# Substitutions in a minibinder against a DUF6194 protein

The starting design is a 92-residue minibinder that rests a helix, several strands and its C-terminal tail against a bacterial DUF6194 domain-containing protein.

Target sequence: MSLQTIEQYIAEQLPNVTTLDHFGYRFFFYETDQVLPFTTIAASDNEYDKISNLDRDGVFRVNIGVSKDTYNKLFADIKTGWDYTELNRFMPHPDYAAQYFICVLNPEGEQLVKTIKFIEEAHLVAKNRFDRKQSAKMRKPE

Starting design: MKLVDEIEIKGGIKKVKELLEKTKDPLLKVILKGIIVFYPNDESFRNIKIKIYESEKDGQTAYFVEFYSGDKQIALHIILKDDNGKFHLMIF

The predicted pose of the binder on its target:
Amino acid sequence: MSLQTIEQYIAEQLPNVTTLDHFGYRFFFYETDQVLPFTTIAASDNEYDKISNLDRDGVFRVNIGVSKDTYNKLFADIKTGWDYTELNRFMPHPDYAAQYFICVLNPEGEQLVKTIKFIEEAHLVAKNRFDRKQSAKMRKPE
Amino acid sequence: MKLVDEIEIKGGIKKVKELLEKTKDPLLKVILKGIIVFYPNDESFRNIKIKIYESEKDGQTAYFVEFYSGDKQIALHIILKDDNGKFHLMIF
């Protein structure tokens, strides 16, 4: 239920999103960005990502590229020692924390509301990054 | 996995940007953009070797891109080839 709610929100409420589905992951990119999706959703383990034990029935992980300020506020007190199999708890992403990615498994209730808010923020972060690139591109002779 | 290419880059982020402007290889473009996005000020990327491995599962192709400083692996990026032949960097 929460997975459908998240995916429906992205599809219906966020503009300029490119969606890809590969290897059991769903990737959400702003516009034509090929490098840094603002959100991804993983629903099963694979040979290179097993940290969250996603092969449990109905378990999924949402990865969200939030702002530096949001990331630092969330994790000011605790930065390591996370149990990445724990549900409904925001955590630093195990591999992309330096890019301010957070993750959560099966968010519900209040955490689902926060998840959607963080995805909206991540979309804005990605839009701002895209807009800066477009501005720099127009100043260069090609 | 199968090693399909190996590239050395000497000259840090400036050289990466120069190669990005010159290359017509769509996969290499995504690799180079990934360095700029994730490691723009990382001194370990001044002189790197890039090893590119191809893996295939259920008809989907992925590239495992290992970054080395000397003999030390300093990063790994995974890049997907979508159904339209475009390459995208994965965040797990």
């Amino acid at each position: 239920m929460s997975l459908q709610t998240i995916e429906q929100y992205i599809a219906e409420q966020l503009p300029n999103v490119t969606t890809l589905d590969h290897f059991g992951y769903r990737f959400f990119f702003y516009e034509t960005d090929q490098v840094l999706p603002f959100t991804t959703i993983a629903a099963s383990d694979n040979e290179y990502d097993k940290i969250s034990n996603l092969d449990r029935d109905g378990v999924f992980r949402v990865n969200i590229g939030v702002s530096k300020d949001t990331y630092n506020k969330l994790f000011a007190d605790i930065k390591t020692g996370w149990d990445y199999t724990e549900l409904n708890r925001f955590m630093p992403h195990p591999d992309y924390a330096a890019q301010y990615f957070i993750c959560v498994l099966n968010p519900e209730g209040e955490q689902l509301v926060k998840t959607i808010k963080f995805i909206e923020e991540a979309h804005l972060v990605a839009k701002n990054r895209f807009d800066r690139k477009q501005s720099a591109k127009m100043r260069k002779p090609e | 996995m199968k090693l399909v290419d190996e590239i050395e880059i000497k000259g840090g982020i400036k050289k990466v940007k120069e190669l990005l402007e010159k290359t017509k290889d769509p996969l290499l473009k995504v690799i180079l953009k990934g360095i700029i996005v994730f490691y723009p000020n990382d001194e370990s990327f001044r002189n790197i070797k890039i090893k590119i491995y191809e893996s295939e599962k259920d008809g989907q192709t992925a590239y495992f891109v290992e970054f080395y400083s000397g003999d030390k692996q300093i990063a790994l990026h995974i890049i997907l080839k979508d159904d339209n032949g475009k390459f995208h960097l994965m965040i797990f």

Binder helix 2 lies along the target's Q34–L36 loop, and strand 5 forms backbone hydrogen bonds with Q34. Strands 2 to 4 cover target H22, F23, F27 and Y48, while the tail meets a largely aromatic patch that includes target Y25, Y48 and Y96.

All structures and binding changes here are computational predictions, not observations. Each step makes one substitution in the template, the best design so far, and is compared with it.

## Step 1: A62→M

Binding is evaluated for A62→M, which is predicted to hurt it. Binder A62, on strand 3, sits against target F23. Methionine offers more hydrophobic surface, but its long, flexible chain may fit poorly here. The variant has no reliable pose to confirm this.

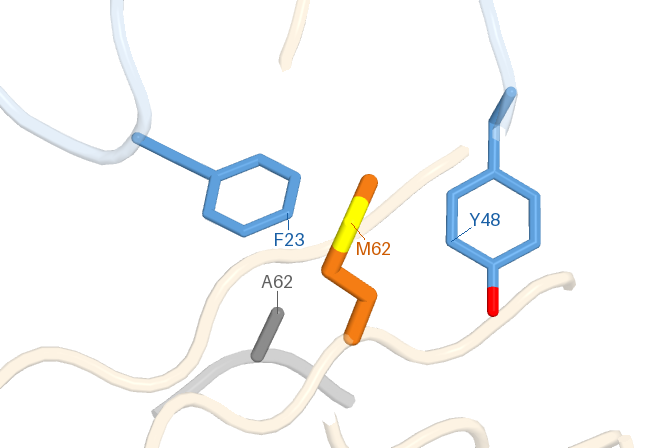
A62→M beside target F23 and Y48, with the old side chain gray, the new one orange and target residues blue. Dashes in these pictures mark polar contacts in a single prediction; the text goes by what most predictions agree on, which may be fewer bonds.

## Step 2: F87→S

Following F87→S, the target is expected to be bound worse than by the template. Binder F87, on strand 5, hydrogen-bonds to target Q34 through its backbone. Serine could do the same, yet the variant cannot be placed with confidence. The ring may help hold the strand in position.

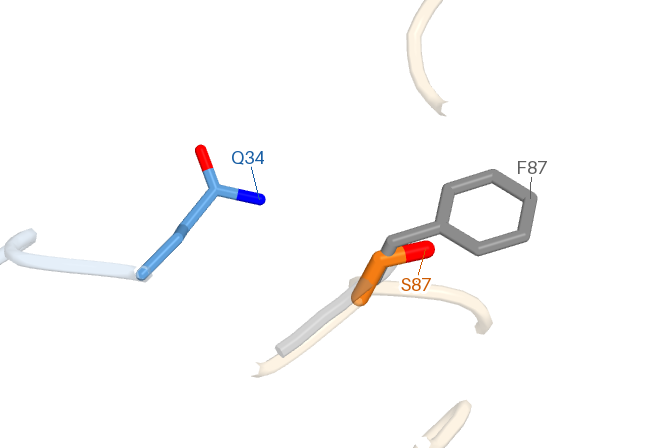
F87→S near target Q34, with the variant laid onto the earlier design's pose.

## Step 3: L80→P

With L80→P in place, predicted binding is about the same as the template's. On strand 4, binder L80 touches target H22, F23 and F27, and proline trades F23 for L20. Hydrogen bonds also appear from binder K57 to target S44 and from the binder's L76 backbone to target Y96. These may offset proline's usual cost in a strand. The template keeps leucine.

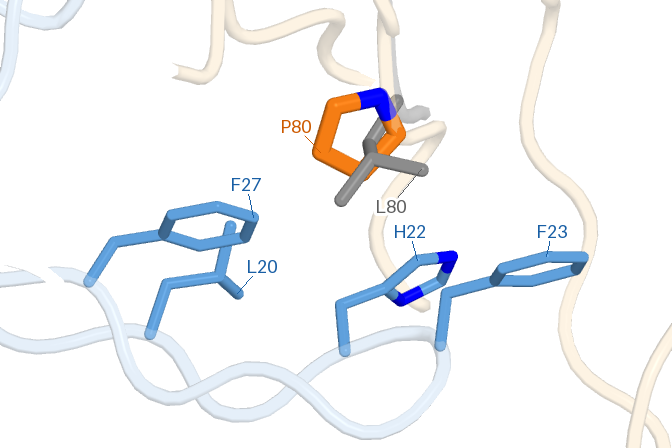
L80→P among target L20, H22, F23 and F27.

## Step 4: H88→K

After H88→K, the binder is predicted to bind more loosely. Binder H88, on strand 5, nestles against target L20, F29 and Q34. No dependable pose emerges with lysine, whose charged, flexible chain probably suits this partly hydrophobic surface less well than a compact ring does.

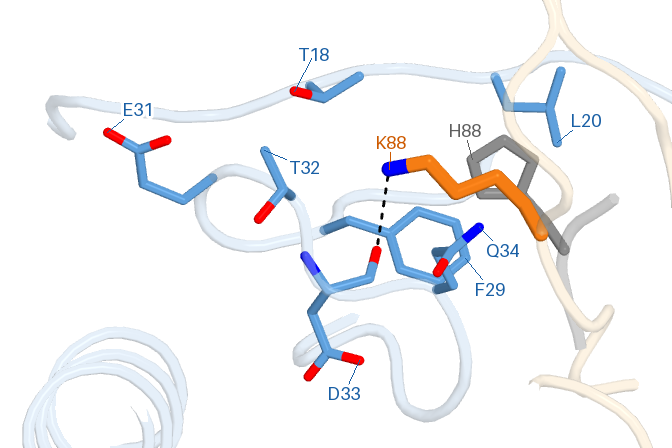
H88→K with nearby target residues, including L20, F29 and Q34.

## Step 5: Q60→S

The binder bearing Q60→S is modelled to engage the target less tightly than the template does. From strand 3, binder Q60 leans on target H22 and hydrogen-bonds to both H22 and the F23 backbone. Serine is probably too short to reach them, although the variant's placement is uncertain.

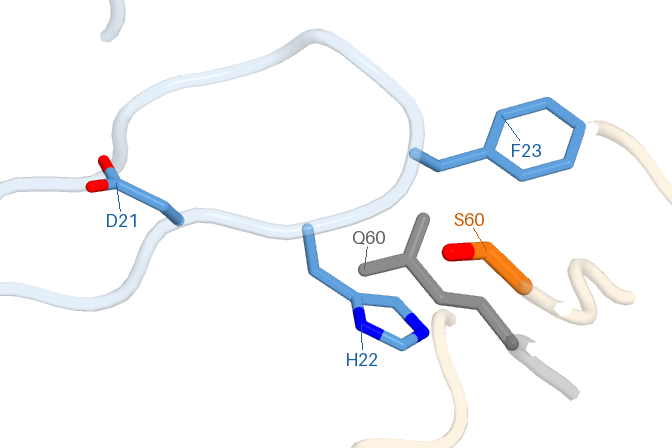
Q60→S beside target D21, H22 and F23.

## Step 6: E66→R

E66→R is flagged in the predictions as probably looser than the template. Binder E66, on strand 3, has no persistent contact with the target, and the variant yields no trustworthy pose. The substitution reverses a charge, but the contacts do not explain the loss.

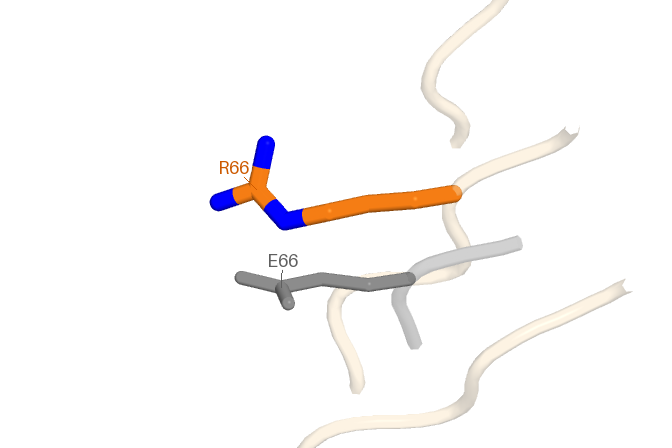
E66→R, with no target residue close enough to be drawn.

## Step 7: A62→Y

Binding is evaluated for A62→Y, which is predicted to help it. Tyrosine keeps alanine's contact with target F23 and adds a hydrogen bond to target H22. A rigid ring with a polar tip plausibly serves both neighbours at once. Three contacts lapse elsewhere: binder L80 with target F27, binder H88 with target Q34, and binder M90 with target Y25. This variant becomes the template.

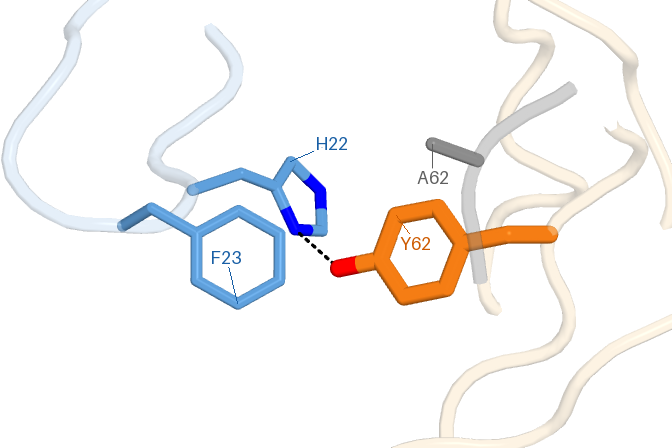
A62→Y beside target H22 and F23.

## Step 8: L76→Y

Following L76→Y, the target is expected to be bound far worse than by the template. Binder L76, on strand 4, rests against target Y48. The larger, stiffer tyrosine may crowd that spot or bury its hydroxyl without a partner, but there is no reliable pose to check.

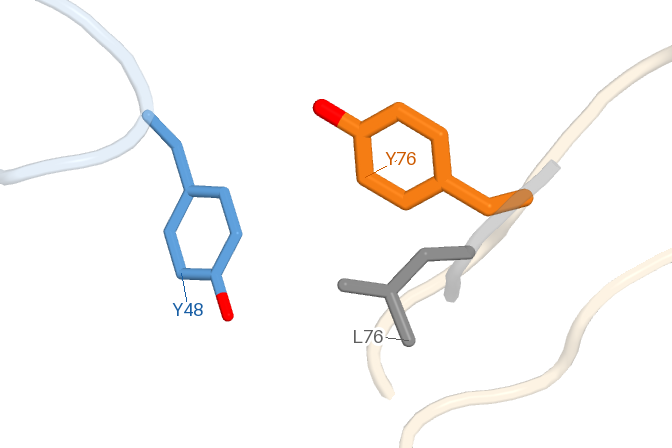
L76→Y next to target Y48.

## Step 9: F38→G

With F38→G in place, computed binding is far weaker than the template's. Binder F38 reaches from helix 2 to target L36, Y96 and Q99. Glycine removes the whole side chain and tends to destabilize helices. Either effect could explain why the variant finds no clear position on the target.

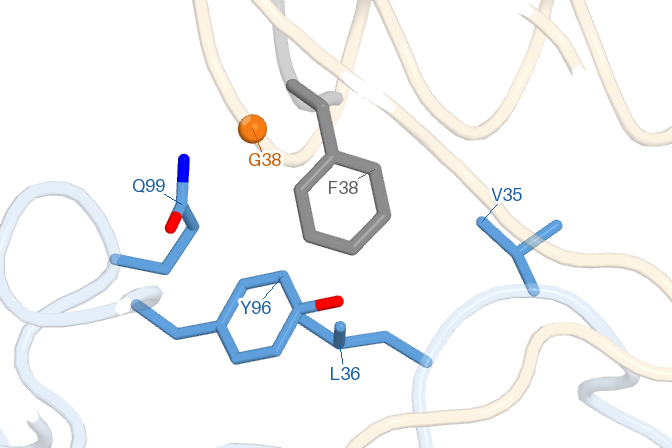
F38→G among target V35, L36, Y96 and Q99.

## Step 10: K57→I

After K57→I, the binder is predicted to bind more loosely. Binder K57, on strand 2, touches target F23 in the starting design but has no lasting contact in the current template. The variant docks differently, with isoleucine against target L36 and R129. These contacts therefore belong to another arrangement and are not additions to the existing interface.

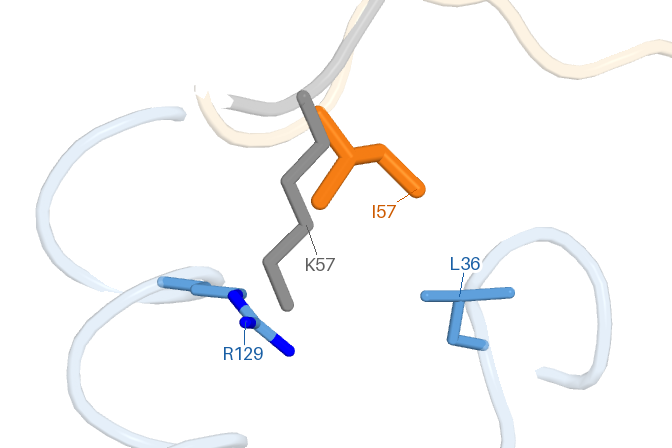
K57→I near target L36 and R129, with the old binder laid onto the new pose.

## Step 11: K57→Y

The binder bearing K57→Y is modelled to engage the target far less tightly than the template does. Lysine has no stable target contact to lose, and the variant's pose is unresolved, so contacts offer no explanation. Together with isoleucine, the result suggests that this position prefers a flexible, charged side chain to a more hydrophobic one.

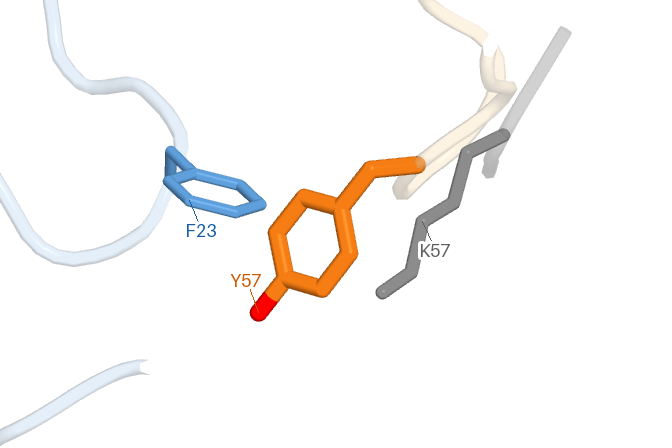
K57→Y near target F23.

## Step 12: Y62→I

Y62→I is flagged in the predictions as probably far looser than the template. Binder Y62 contacts target F23 and hydrogen-bonds to H22. Isoleucine suits a strand but has neither the ring nor the hydroxyl, which may account for the drop. No convincing pose is found.

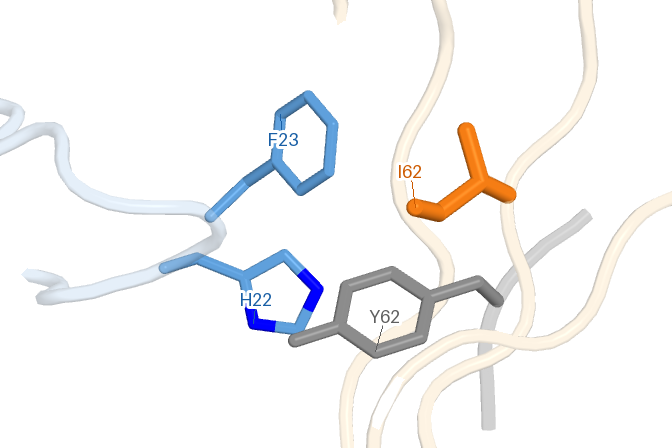
Y62→I beside target H22 and F23.

## Step 13: K86→N

Binding is evaluated for K86→N, which is predicted to help it greatly. Binder K86, on strand 5, only grazes target T32 and Q34, and asparagine just brushes Q34. These contacts do not explain so large a gain. Asparagine might favor a local backbone shape that presents the strand well to the target loop. The template now carries A62→Y + K86→N.

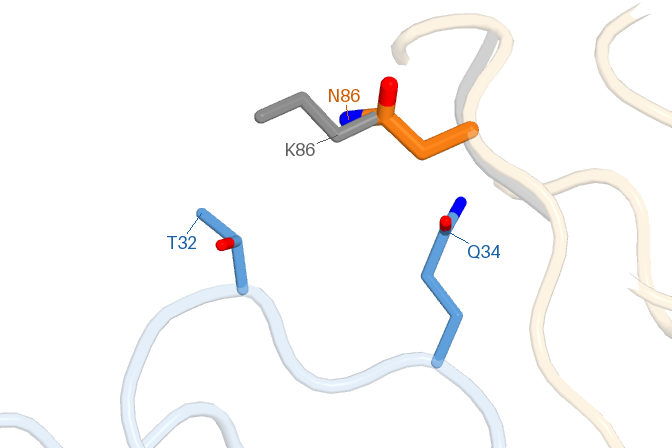
K86→N near target T32 and Q34.

## Step 14: F92→Y

Following F92→Y, the target is expected to be bound far worse than by the template. F92, the binder's last residue, sits among target F23, Y25, Y48 and D49, with backbone hydrogen bonds to Y25, R61 and H93. Tyrosine loses F23, picks up D95 and Y96, and keeps only the bond to H93. New contacts from binder K57 and L80 to target F23, and from L80 to target F27, do not compensate. Accommodating the hydroxyl may pull the terminus away from its partners.

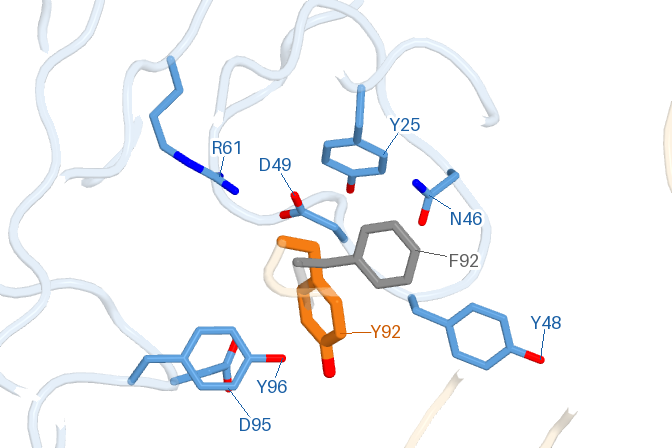
F92→Y with target residues including Y25, Y48, D49, R61, D95 and Y96.

## Step 15: Y62→L

With Y62→L in place, computed binding is far weaker than the template's. Leucine still touches target F23 and reaches Y48, but the hydrogen bond to H22 disappears and the binder shifts. Binder V30 moves from target Q34 to V35, binder V37 moves from target V35 to R129, and binder F38 leaves target Y96. Binder S55 gains a hydrogen bond to target Y48. Tyrosine may thus help align the wider interface.

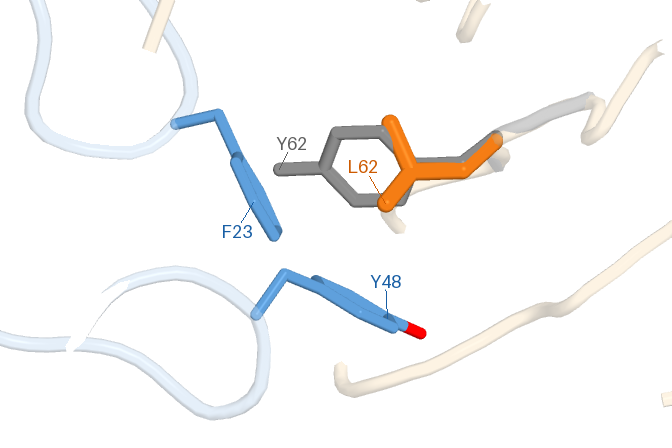
Y62→L near target F23 and Y48, with the old binder laid onto the new pose.

## Step 16: F92→A

After F92→A, the binder is predicted to bind much more loosely. A methyl group probably cannot fill the space that phenylalanine occupies among target F23, Y25 and Y48. The backbone groups remain available for hydrogen bonding, yet the variant has no well-defined pose.

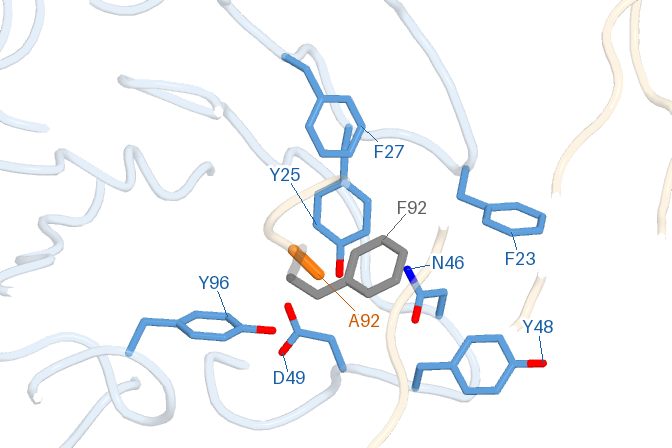
F92→A with target residues including F23, Y25, F27 and Y48.

## Step 17: F92→I

The binder bearing F92→I is modelled to engage the target far less tightly than the template does. Isoleucine is hydrophobic but offers no flat face to target Y25 and Y48, and the variant cannot be placed reliably. Taken with tyrosine and alanine, this points to a site that favors phenylalanine's particular shape.

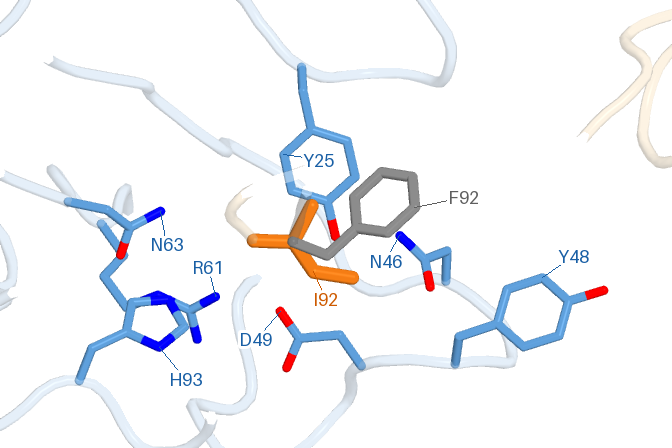
F92→I with target residues including Y25, Y48, D49, R61 and H93.

## Step 18: Y62→M

Y62→M is flagged in the predictions as probably much looser than the template. Methionine might reach target F23 but is a poor replacement for tyrosine's hydrogen bond to H22, and the pose is again uncertain. Since it also ranks below alanine in step 1, hydrophobic bulk alone seems insufficient here.

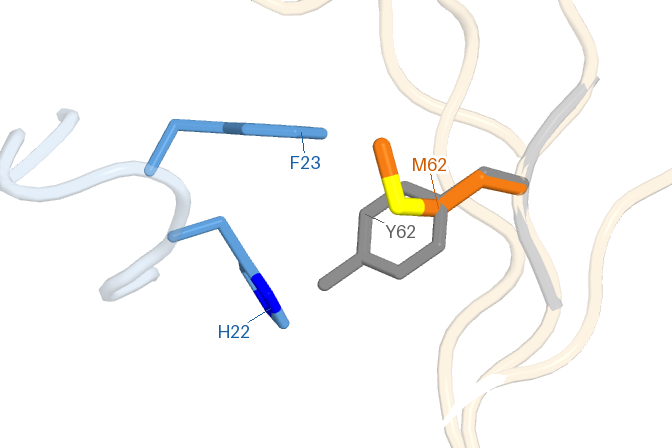
Y62→M near target H22 and F23, with the variant laid onto the earlier design's pose.

## Step 19: F87→Y

Binding is evaluated for F87→Y, which is predicted to help it. The backbone hydrogen bond to target Q34 persists, and the hydroxyl makes no direct target contact. Elsewhere, binder H88, M90 and F92 gain contacts with target Q34, H22 and F27, respectively. Binder I91 loses target F101, and the binder's F92 backbone loses its bonds to target R61 and H93. Unlike serine, tyrosine keeps a ring that may support the strand, though these mixed changes leave the cause of the gain unclear. The substitution is carried forward.

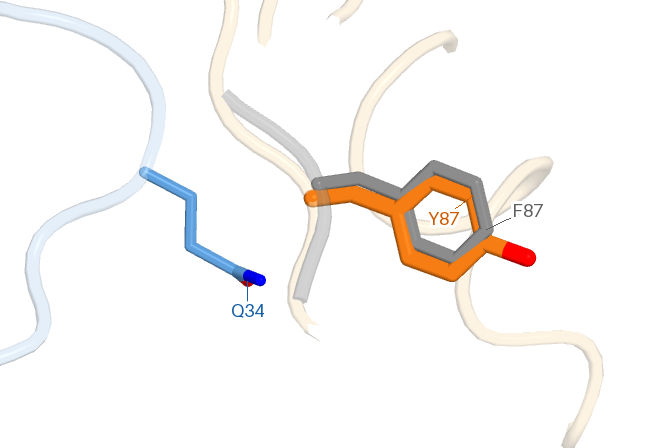
F87→Y beside target Q34.

## A62→Y + K86→N + F87→Y

The best design of the series combines these three substitutions. It is predicted to bind far better than the start, and its interface is modelled with confidence.

Final design: MKLVDEIEIKGGIKKVKELLEKTKDPLLKVILKGIIVFYPNDESFRNIKIKIYESEKDGQTYYFVEFYSGDKQIALHIILKDDNGNYHLMIF

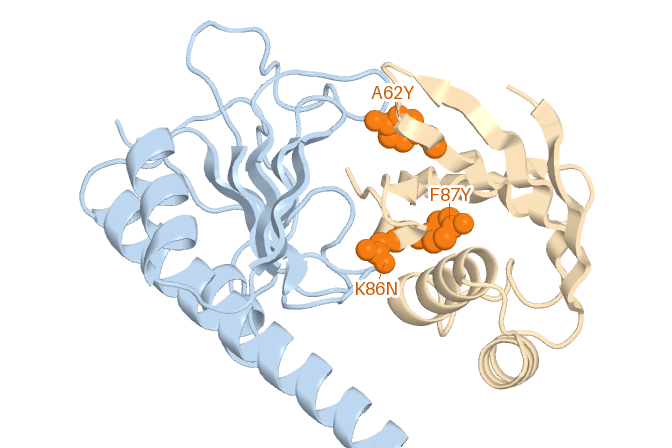
The whole final complex, with the target pale blue, the binder pale orange and side chains that differ from the start as orange spheres.

## What this target wants from a binder

The predictions favor well-fitted aromatic side chains at three binder positions. Position 62 prefers tyrosine, which meets target F23 and hydrogen-bonds to H22. Position 92 prefers phenylalanine, finally seated among target F23, Y25, F27 and Y48. Binder F38 covers target L36, Y96 and Q99, though it is compared only with glycine.

Along strand 5, whose backbone bonds to target Q34, the favored residues are asparagine at 86, an aromatic at 87 (tyrosine over phenylalanine), and histidine at 88 against target L20 and F29. The predictions also support keeping binder Q60 beside target H22 and binder L76 against target Y48. Binder position 80 tolerates proline.

The changes to avoid, by these predictions, are aliphatic side chains at binder position 62, a smaller or hydroxylated residue at 92, tyrosine at 76, lysine at 88, and truncation at 38, 60 or 87. Binder K57 and E66 are also best retained: their tested replacements weaken computed binding even though neither holds a steady contact with the target.